# Side-chain preferences of a minibinder against a DUF6916 protein

## The target and its site

The target was a DUF6916 domain-containing protein from Xanthomonadales, possibly represented here by a single domain.

Target sequence: MFDLSQLNPEHFESLVGSELPIVDSHHAFTLKAVARLKSPSPRGEPFALTLAAPAATRGTQGLYRLQHPQLGTLEVFLVPIAPVDGQALFEAVFN

Starting minibinder, 65 residues: MLEEEFYRFMLVTYEQNLNLRGNAEKFFKVVEKLFLREHNGKPSRKAKRAFKKARREFRKEYFEN

In silico complex, binder last:
Amino acid sequence: MFDLSQLNPEHFESLVGSELPIVDSHHAFTLKAVARLKSPSPRGEPFALTLAAPAATRGTQGLYRLQHPQLGTLEVFLVPIAPVDGQALFEAVFN
Amino acid sequence: MLEEEFYRFMLVTYEQNLNLRGNAEKFFKVVEKLFLREHNGKPSRKAKRAFKKARREFRKEYFEN
């Protein structure tokens, strides 16, 4: 499993608009946004991902295994956030 | 196993949140809050027991060694 401490926002910025498949599933999250955060952090470049949920996904927080085209499998903690235009959204924060 | 799932959850939280690595009490306050949120503040006795075991093992491995 890829070590999430090695992630930076540049790993995701070119993927905005693309799907990140859920491992062992026919479903995927759609990457809607990458936000670079301004708070001080040991990560150097803290950031957040906004993901649109697939229609059949329950809206619960938890660990999700996502397939990254260059980095392989990422196991990340996602939290549901307020929907936009009826679309269910999740957030992953990397501090 | 439920304990293994909580341990994995703690590891992912640790890797995602580098700002929490320097203080065990701050780190575990965050993971406990998320655990309680997932269980609507009312985790089963089995879930509480498994969480406490995972917390003990994770603390030993990542904060006491």

The site combined target strand residues, including Gln61, Leu63, Glu75, Phe77 and Phe94, with target Asp3 to Ser5 near the N-terminus, the target loop at Pro42 and Arg43, and the C-terminal target Asn95. The binder met it with helix 1, the following loop and part of helix 2. All structures and binding outcomes below were computed by prediction, and none was measured in an assay.

Each mutant was built from, and compared with, the best design so far, called the baseline. Residues belong to the binder unless identified as the target's.

## The loop, helix 2 and the end of helix 1

The binder was modified through Asn19His, Leu34His and Glu38Ala, and its predicted affinity rose. In the loop, His19 kept the contact with target Asn95, added a backbone hydrogen bond to it and reached target Pro42. In helix 2, His34 lay against target Phe77 and bonded through its backbone to target Gln61, as leucine had. Position 38 still only grazed that glutamine, while Arg37 exchanged its hydrogen bond to it for simple contact. No single substitution could be credited, and all three entered the baseline.

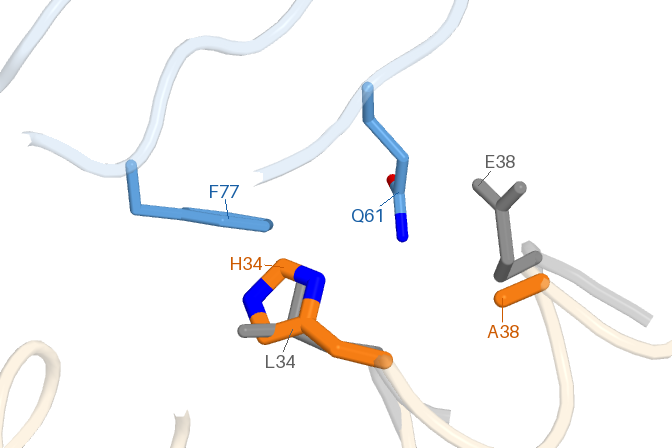
Leu34His and Glu38Ala beside target Gln61 and Phe77, with old side chains in gray, new ones in orange and target residues in blue. The close-ups each come from a single predicted structure, whose polar contacts are dashed; the text follows the consensus of the predictions, so the two can differ.

The mutant carrying Glu15Ser and His34Ile showed a predicted loss in affinity. In helix 1, serine removed a negative charge from beside target Asp3, but gave up contact with that residue and the hydrogen bond to the backbone of target Leu4. Ile34 still met target Phe77 but lost the bond to target Gln61, from which Arg37 also withdrew. These losses may have outweighed the relief of repulsion, and the baseline stood.

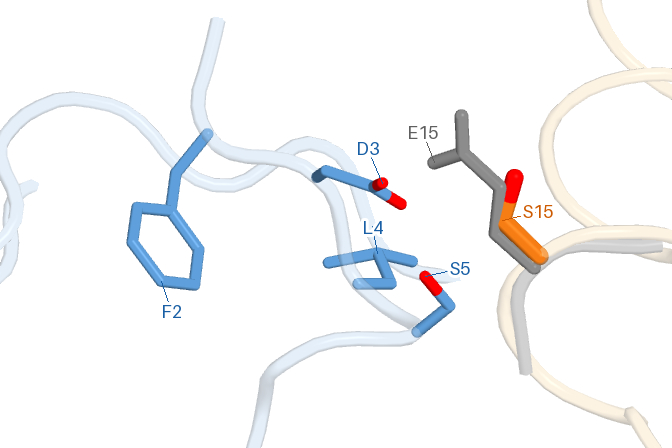
Glu15Ser beside target Phe2, Asp3, Leu4 and Ser5.

With Thr13Leu and Glu15Gln, predicted binding improved. Thr13, in helix 1, had made no steady contact, whereas leucine reached the ring of target Phe77. Gln15 shed the charge near target Asp3 while keeping the reach to bond to the backbone of target Leu4, although a backbone bond to target Ser5 disappeared. Either added nonpolar contact or reduced repulsion could explain the gain, and both substitutions were carried forward.

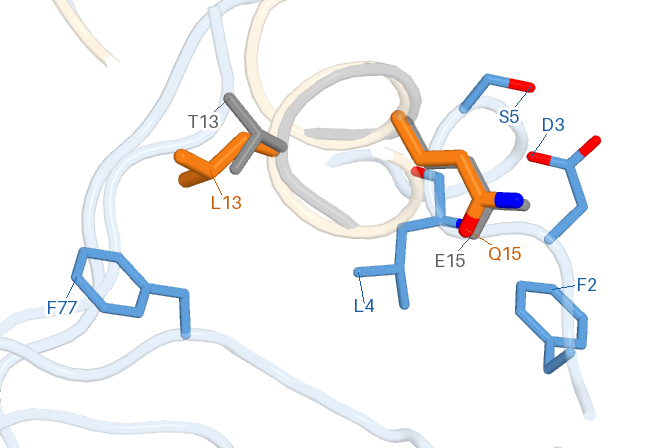
Glu15Gln and Thr13Leu with target Phe2 to Ser5 and Phe77.

The loop was altered through Asn17Pro, and predicted affinity fell sharply. Asn17 had only brushed target Arg43 and Asn95, yet the mutant could not be placed reliably on the target. Proline restricts the backbone and lacks an amide hydrogen, so it may have distorted the turn between Gln16 and Leu18, both closely engaged with the target. It was discarded.

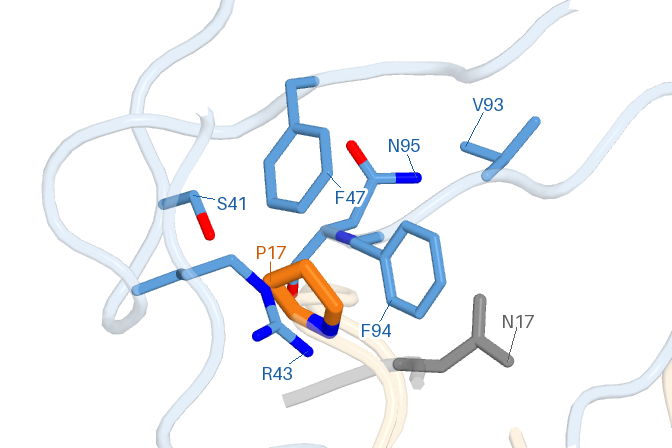
Asn17Pro overlaid on the baseline pose, near target Arg43, Phe94 and Asn95.

## The face of helix 1 and its neighbours

The Phe9Ile mutant gave a predicted gain in affinity. Isoleucine rested on target Leu63 and Phe77 just as phenylalanine had, and Arg8 picked up contact with target Leu63. The contacts explained little, though a compact branched side chain may have fitted this nonpolar patch more closely. Ile9 joined the baseline.

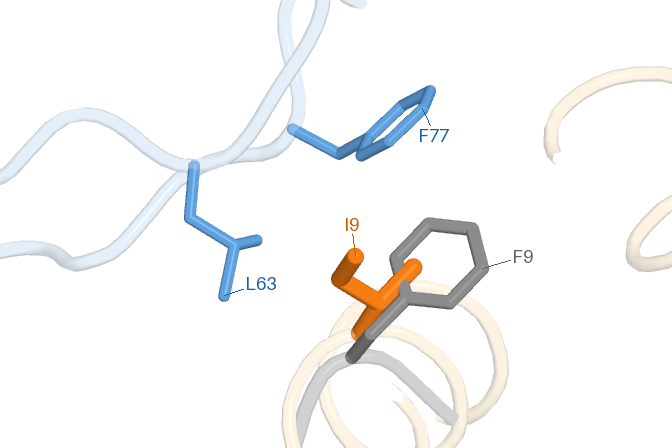
Phe9Ile beside target Leu63 and Phe77.

With Ile9Leu, Gln15Glu and His19Gly, predicted binding weakened. Leu9 kept the same partners and Arg37 gained contact with target Gln61, but Glu15 restored the like charge beside target Asp3. Gly19 lost the backbone bond to target Asn95 and was left scarcely in contact. Repulsion and a looser loop were both plausible causes, and the baseline was retained.

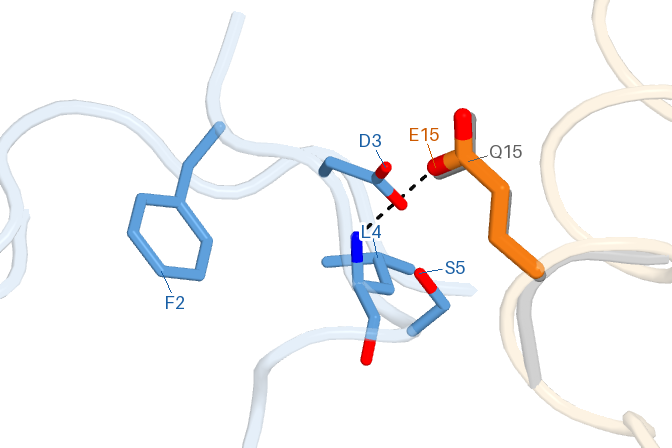
Gln15Glu beside target Phe2, Asp3, Leu4 and Ser5.

The binder was changed through Ile9Met, His19Asp and His34Pro, and its predicted affinity fell. Met9 met target Phe77 but no longer target Leu63. Asp19 lost the backbone bond to target Asn95, and Leu18 ceased to lie against that residue. Pro34 preserved the earlier contacts, though proline can strain a helix. A new hydrogen bond from Arg37 to target Gln61 apparently did not compensate, and the mutant was set aside.

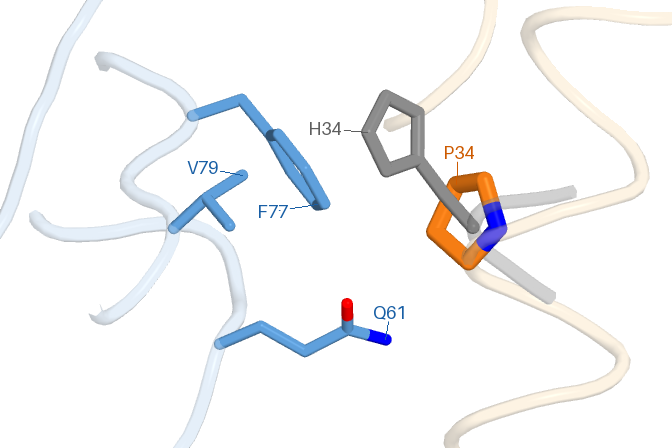
His34Pro near target Gln61, Phe77 and Val79.

The Gln16Leu mutant showed a predicted loss in affinity. At the end of helix 1, leucine still nestled among target Leu4, Phe77 and Phe94 and kept its main-chain bonds. It could not, however, reproduce the hydrogen bonds from the glutamine side chain to the backbone of target Phe77 and Val93. This isolated substitution suggested that the pocket needed a polar tip despite its nonpolar lining, and Gln16 stayed.

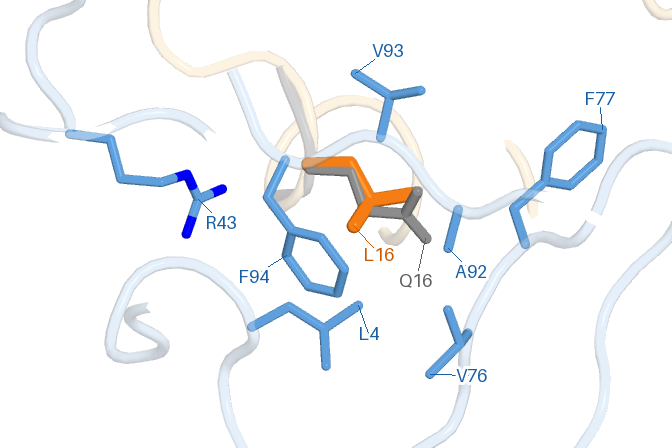
Gln16Leu among target Leu4, Phe77, Val93 and Phe94.

With Leu13Phe and His19Leu, predicted binding weakened. Phe13 still touched target Phe77, while Leu19 retained its hold on target Asn95 and added target Pro42. Asn17 gained a hydrogen bond to target Asn95 as Leu18 lost side-chain contact with it. These exchanges offered no clear explanation, and neither substitution was kept.

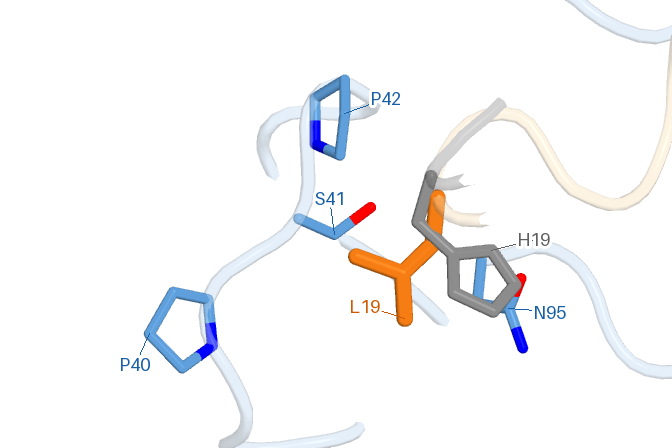
His19Leu near target Pro40, Ser41, Pro42 and Asn95.

## The rim of the interface

Helix 2 was modified through Arg37Lys, and predicted affinity held steady. Both positively charged side chains only skimmed target Gln61 and Val79, consistent with a peripheral role. The baseline kept arginine.

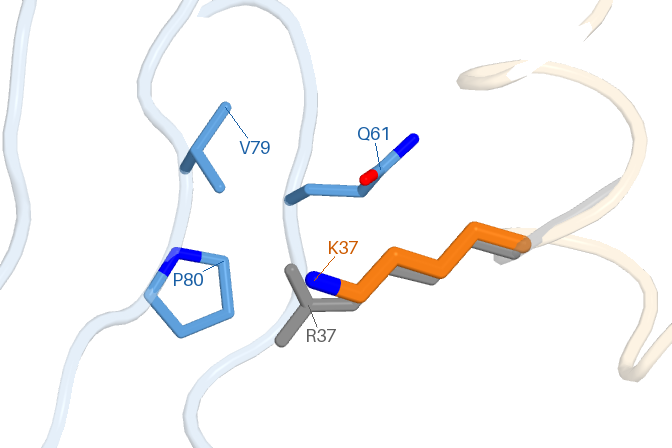
Arg37Lys near target Gln61, Val79 and Pro80.

The Arg8Ser mutant showed essentially no change in predicted affinity. Arg8, in helix 1, had lain across target Leu63 and formed a salt bridge with target Glu75, whereas serine made only faint contact with the leucine. The salt bridge thus seemed dispensable, perhaps because water competed for its charges. The baseline was unchanged.

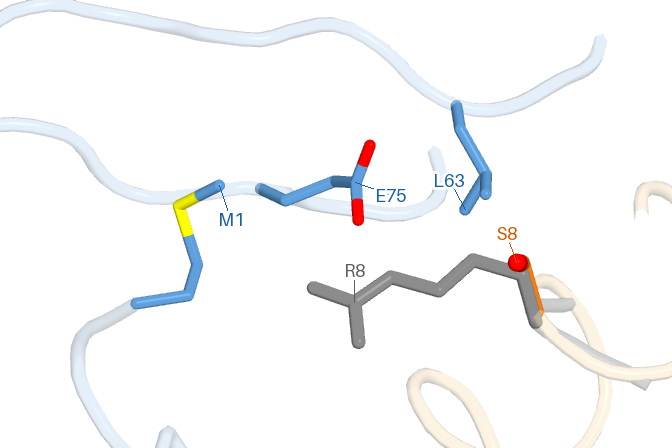
Arg8Ser near target Met1, Leu63 and Glu75.

With His19Tyr, predicted binding held steady. Tyrosine kept both the contact and the backbone bond with target Asn95, although Leu18 lost its side-chain contact there. Either ring appeared adequate, and His19 remained.

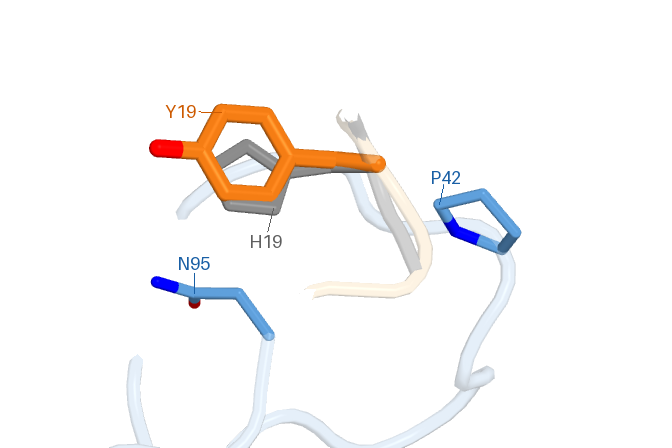
His19Tyr beside target Pro42 and Asn95.

## The helix–loop junction and the surrounding helices

The junction was rebuilt through Gln16Tyr, Asn17Lys and Leu18Glu, and predicted affinity fell steeply. No dependable bound arrangement emerged, so new contacts could not be read. Tyrosine may have overfilled the glutamine pocket, and glutamate put a charge where leucine had lain among target Ser5, Pro42, Arg43 and Asn95. The effects could not be separated, and none of the three was adopted.

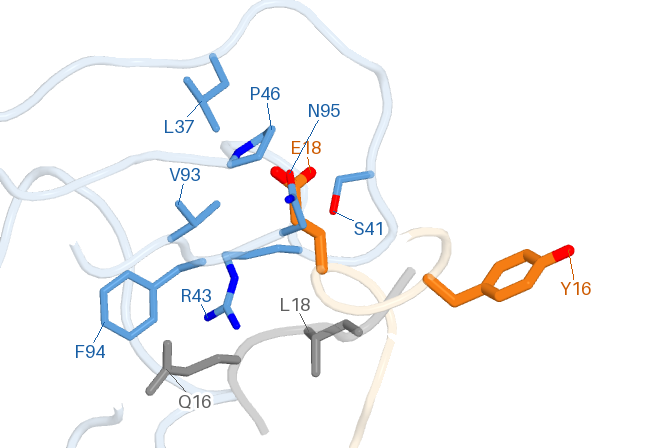
Gln16Tyr and Leu18Glu overlaid on the baseline pose, near target Arg43, Val93, Phe94 and Asn95.

The His34Leu mutant left predicted affinity about the same. Leucine, like histidine, leaned on target Phe77 and bonded through its backbone to target Gln61. This reversion suggested that the first mutant had owed its gain mainly to position 19, position 38 or both. His34 was retained.

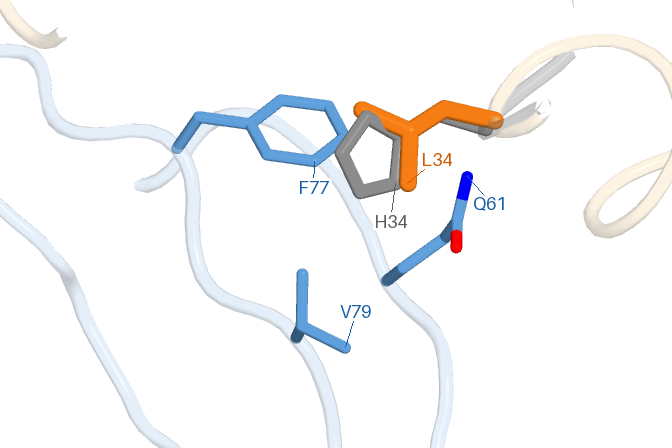
His34Leu near target Gln61, Phe77 and Val79.

With Val12Leu, predicted binding weakened. Both residues sat against target Leu63, Glu75, Val76 and Phe77, but in the mutant Arg8 no longer rested on target Glu75, nor Ile9 on target Leu63. The larger side chain probably held helix 1 slightly off the strands, and valine stayed.

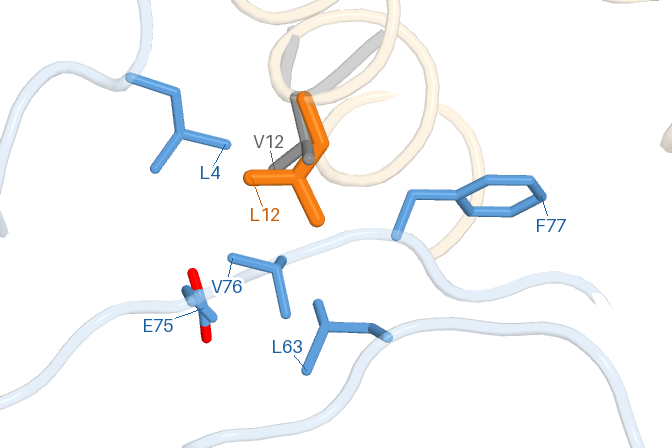
Val12Leu among target Leu4, Leu63, Glu75, Val76 and Phe77.

Helix 3 was altered through Lys53Arg, Arg55Phe and Lys60Arg, and predicted affinity held steady. None of these positions made lasting contact with the target before or after, which probably explained the indifference. The baseline stood.

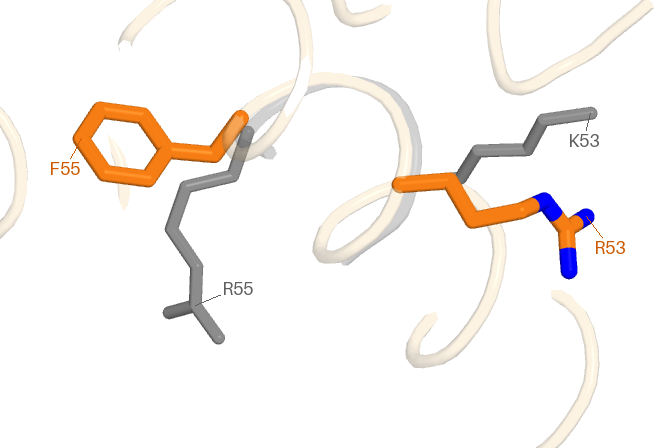
Lys53Arg and Arg55Phe, with no target residue close enough to be drawn.

The mutant combining Gln15Glu, Gln16Asn and His34Lys showed a large predicted loss in affinity. Glu15 brought back the charge near target Asp3 and lost its hold on target Leu4. Asn16, a methylene shorter than glutamine, no longer bonded to the backbone of target Phe77 and Val93 or lay against target Leu4 and Phe77. Val12 also parted from target Phe77, while Lys34 kept the old contacts and His19 gained a bond to the backbone of target Asn95. The damage appeared to centre on helix 1, and the mutant was dropped.

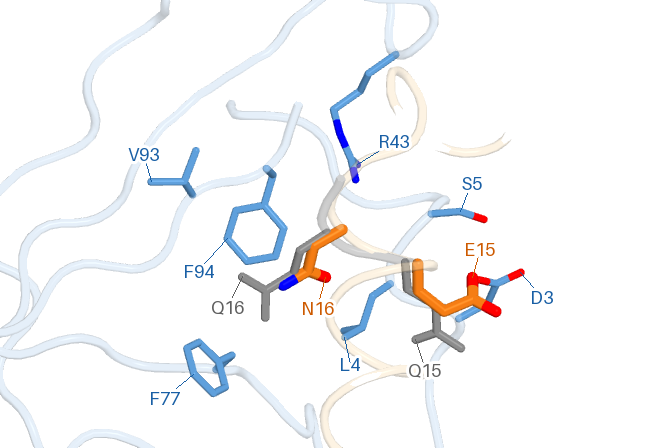
Gln16Asn and Gln15Glu with target Asp3, Leu4, Phe77, Val93 and Phe94.

With Leu18Phe and Ala38Thr, predicted binding held steady. Phe18 kept target Ser5 and the backbone bond to target Asn95 but lost its other contacts, and Gln16 lost its bond to target Arg43. Meanwhile, Thr38 formed a hydrogen bond with target Gln61, and Arg37 and His19 bonded to the backbone of target Pro80 and Asn95, respectively. Gains and losses may have cancelled, and the baseline remained.

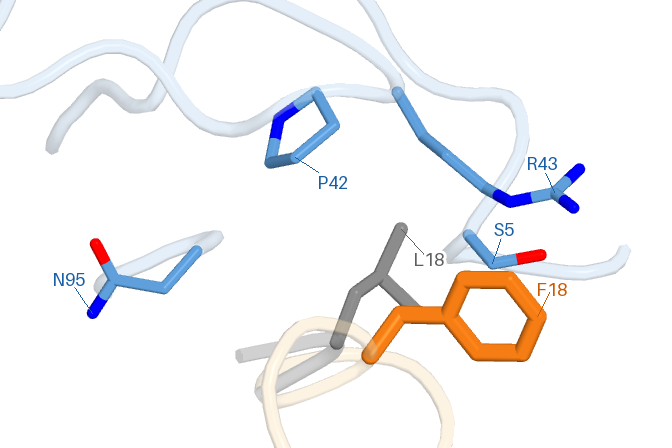
Leu18Phe near target Ser5, Pro42, Arg43 and Asn95.

The binder was modified through Gln16Ser, Asn17Val and Arg21Leu, and its predicted affinity fell markedly. Its position on the target became too uncertain to assign contacts. Serine was probably too short to replace glutamine, and valine may have suited the turn poorly, while the loop residue Arg21 had merely brushed target Ser5. All three were discarded.

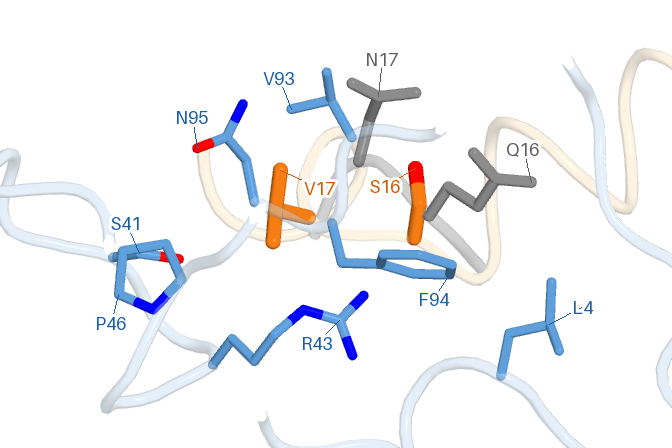
Gln16Ser and Asn17Val overlaid on the baseline pose, near target Leu4, Arg43, Phe94 and Asn95.

## What the target wanted from a binder

The best design carried Phe9Ile, Thr13Leu, Glu15Gln, Asn19His, Leu34His and Glu38Ala. It was predicted to bind far better than the starting design, and its interface was modelled with confidence.

Final sequence: MLEEEFYRIMLVLYQQNLHLRGNAEKFFKVVEKHFLRAHNGKPSRKAKRAFKKARREFRKEYFEN

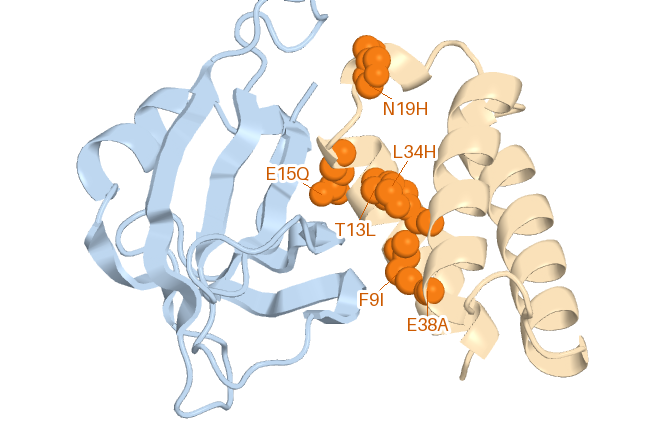
The final complex, with the target in pale blue, the binder in pale orange and side chains that differ from the start as orange spheres.

The predictions favored a closely fitted nonpolar face on helix 1, with isoleucine at 9, a small valine at 12 and leucine at 13 covering the patch formed by target Leu63 and Phe77. They favored glutamine at 16, long enough to enter the pocket and polar enough to bond to the target backbone. A neutral glutamine also appeared preferable at 15, beside target Asp3, although it was never tested alone.

In the loop, the predictions favored retaining Asn17 and Leu18, with histidine or tyrosine at 19 against target Asn95. Position 34 accepted histidine or leucine beside target Phe77, while positions 8 and 37 and the tested sites in helix 3 tolerated substitution. The features to avoid, by the same predictions, were extra bulk at 12, proline at 17, replacement of Gln16 and, probably, a negative charge at 15.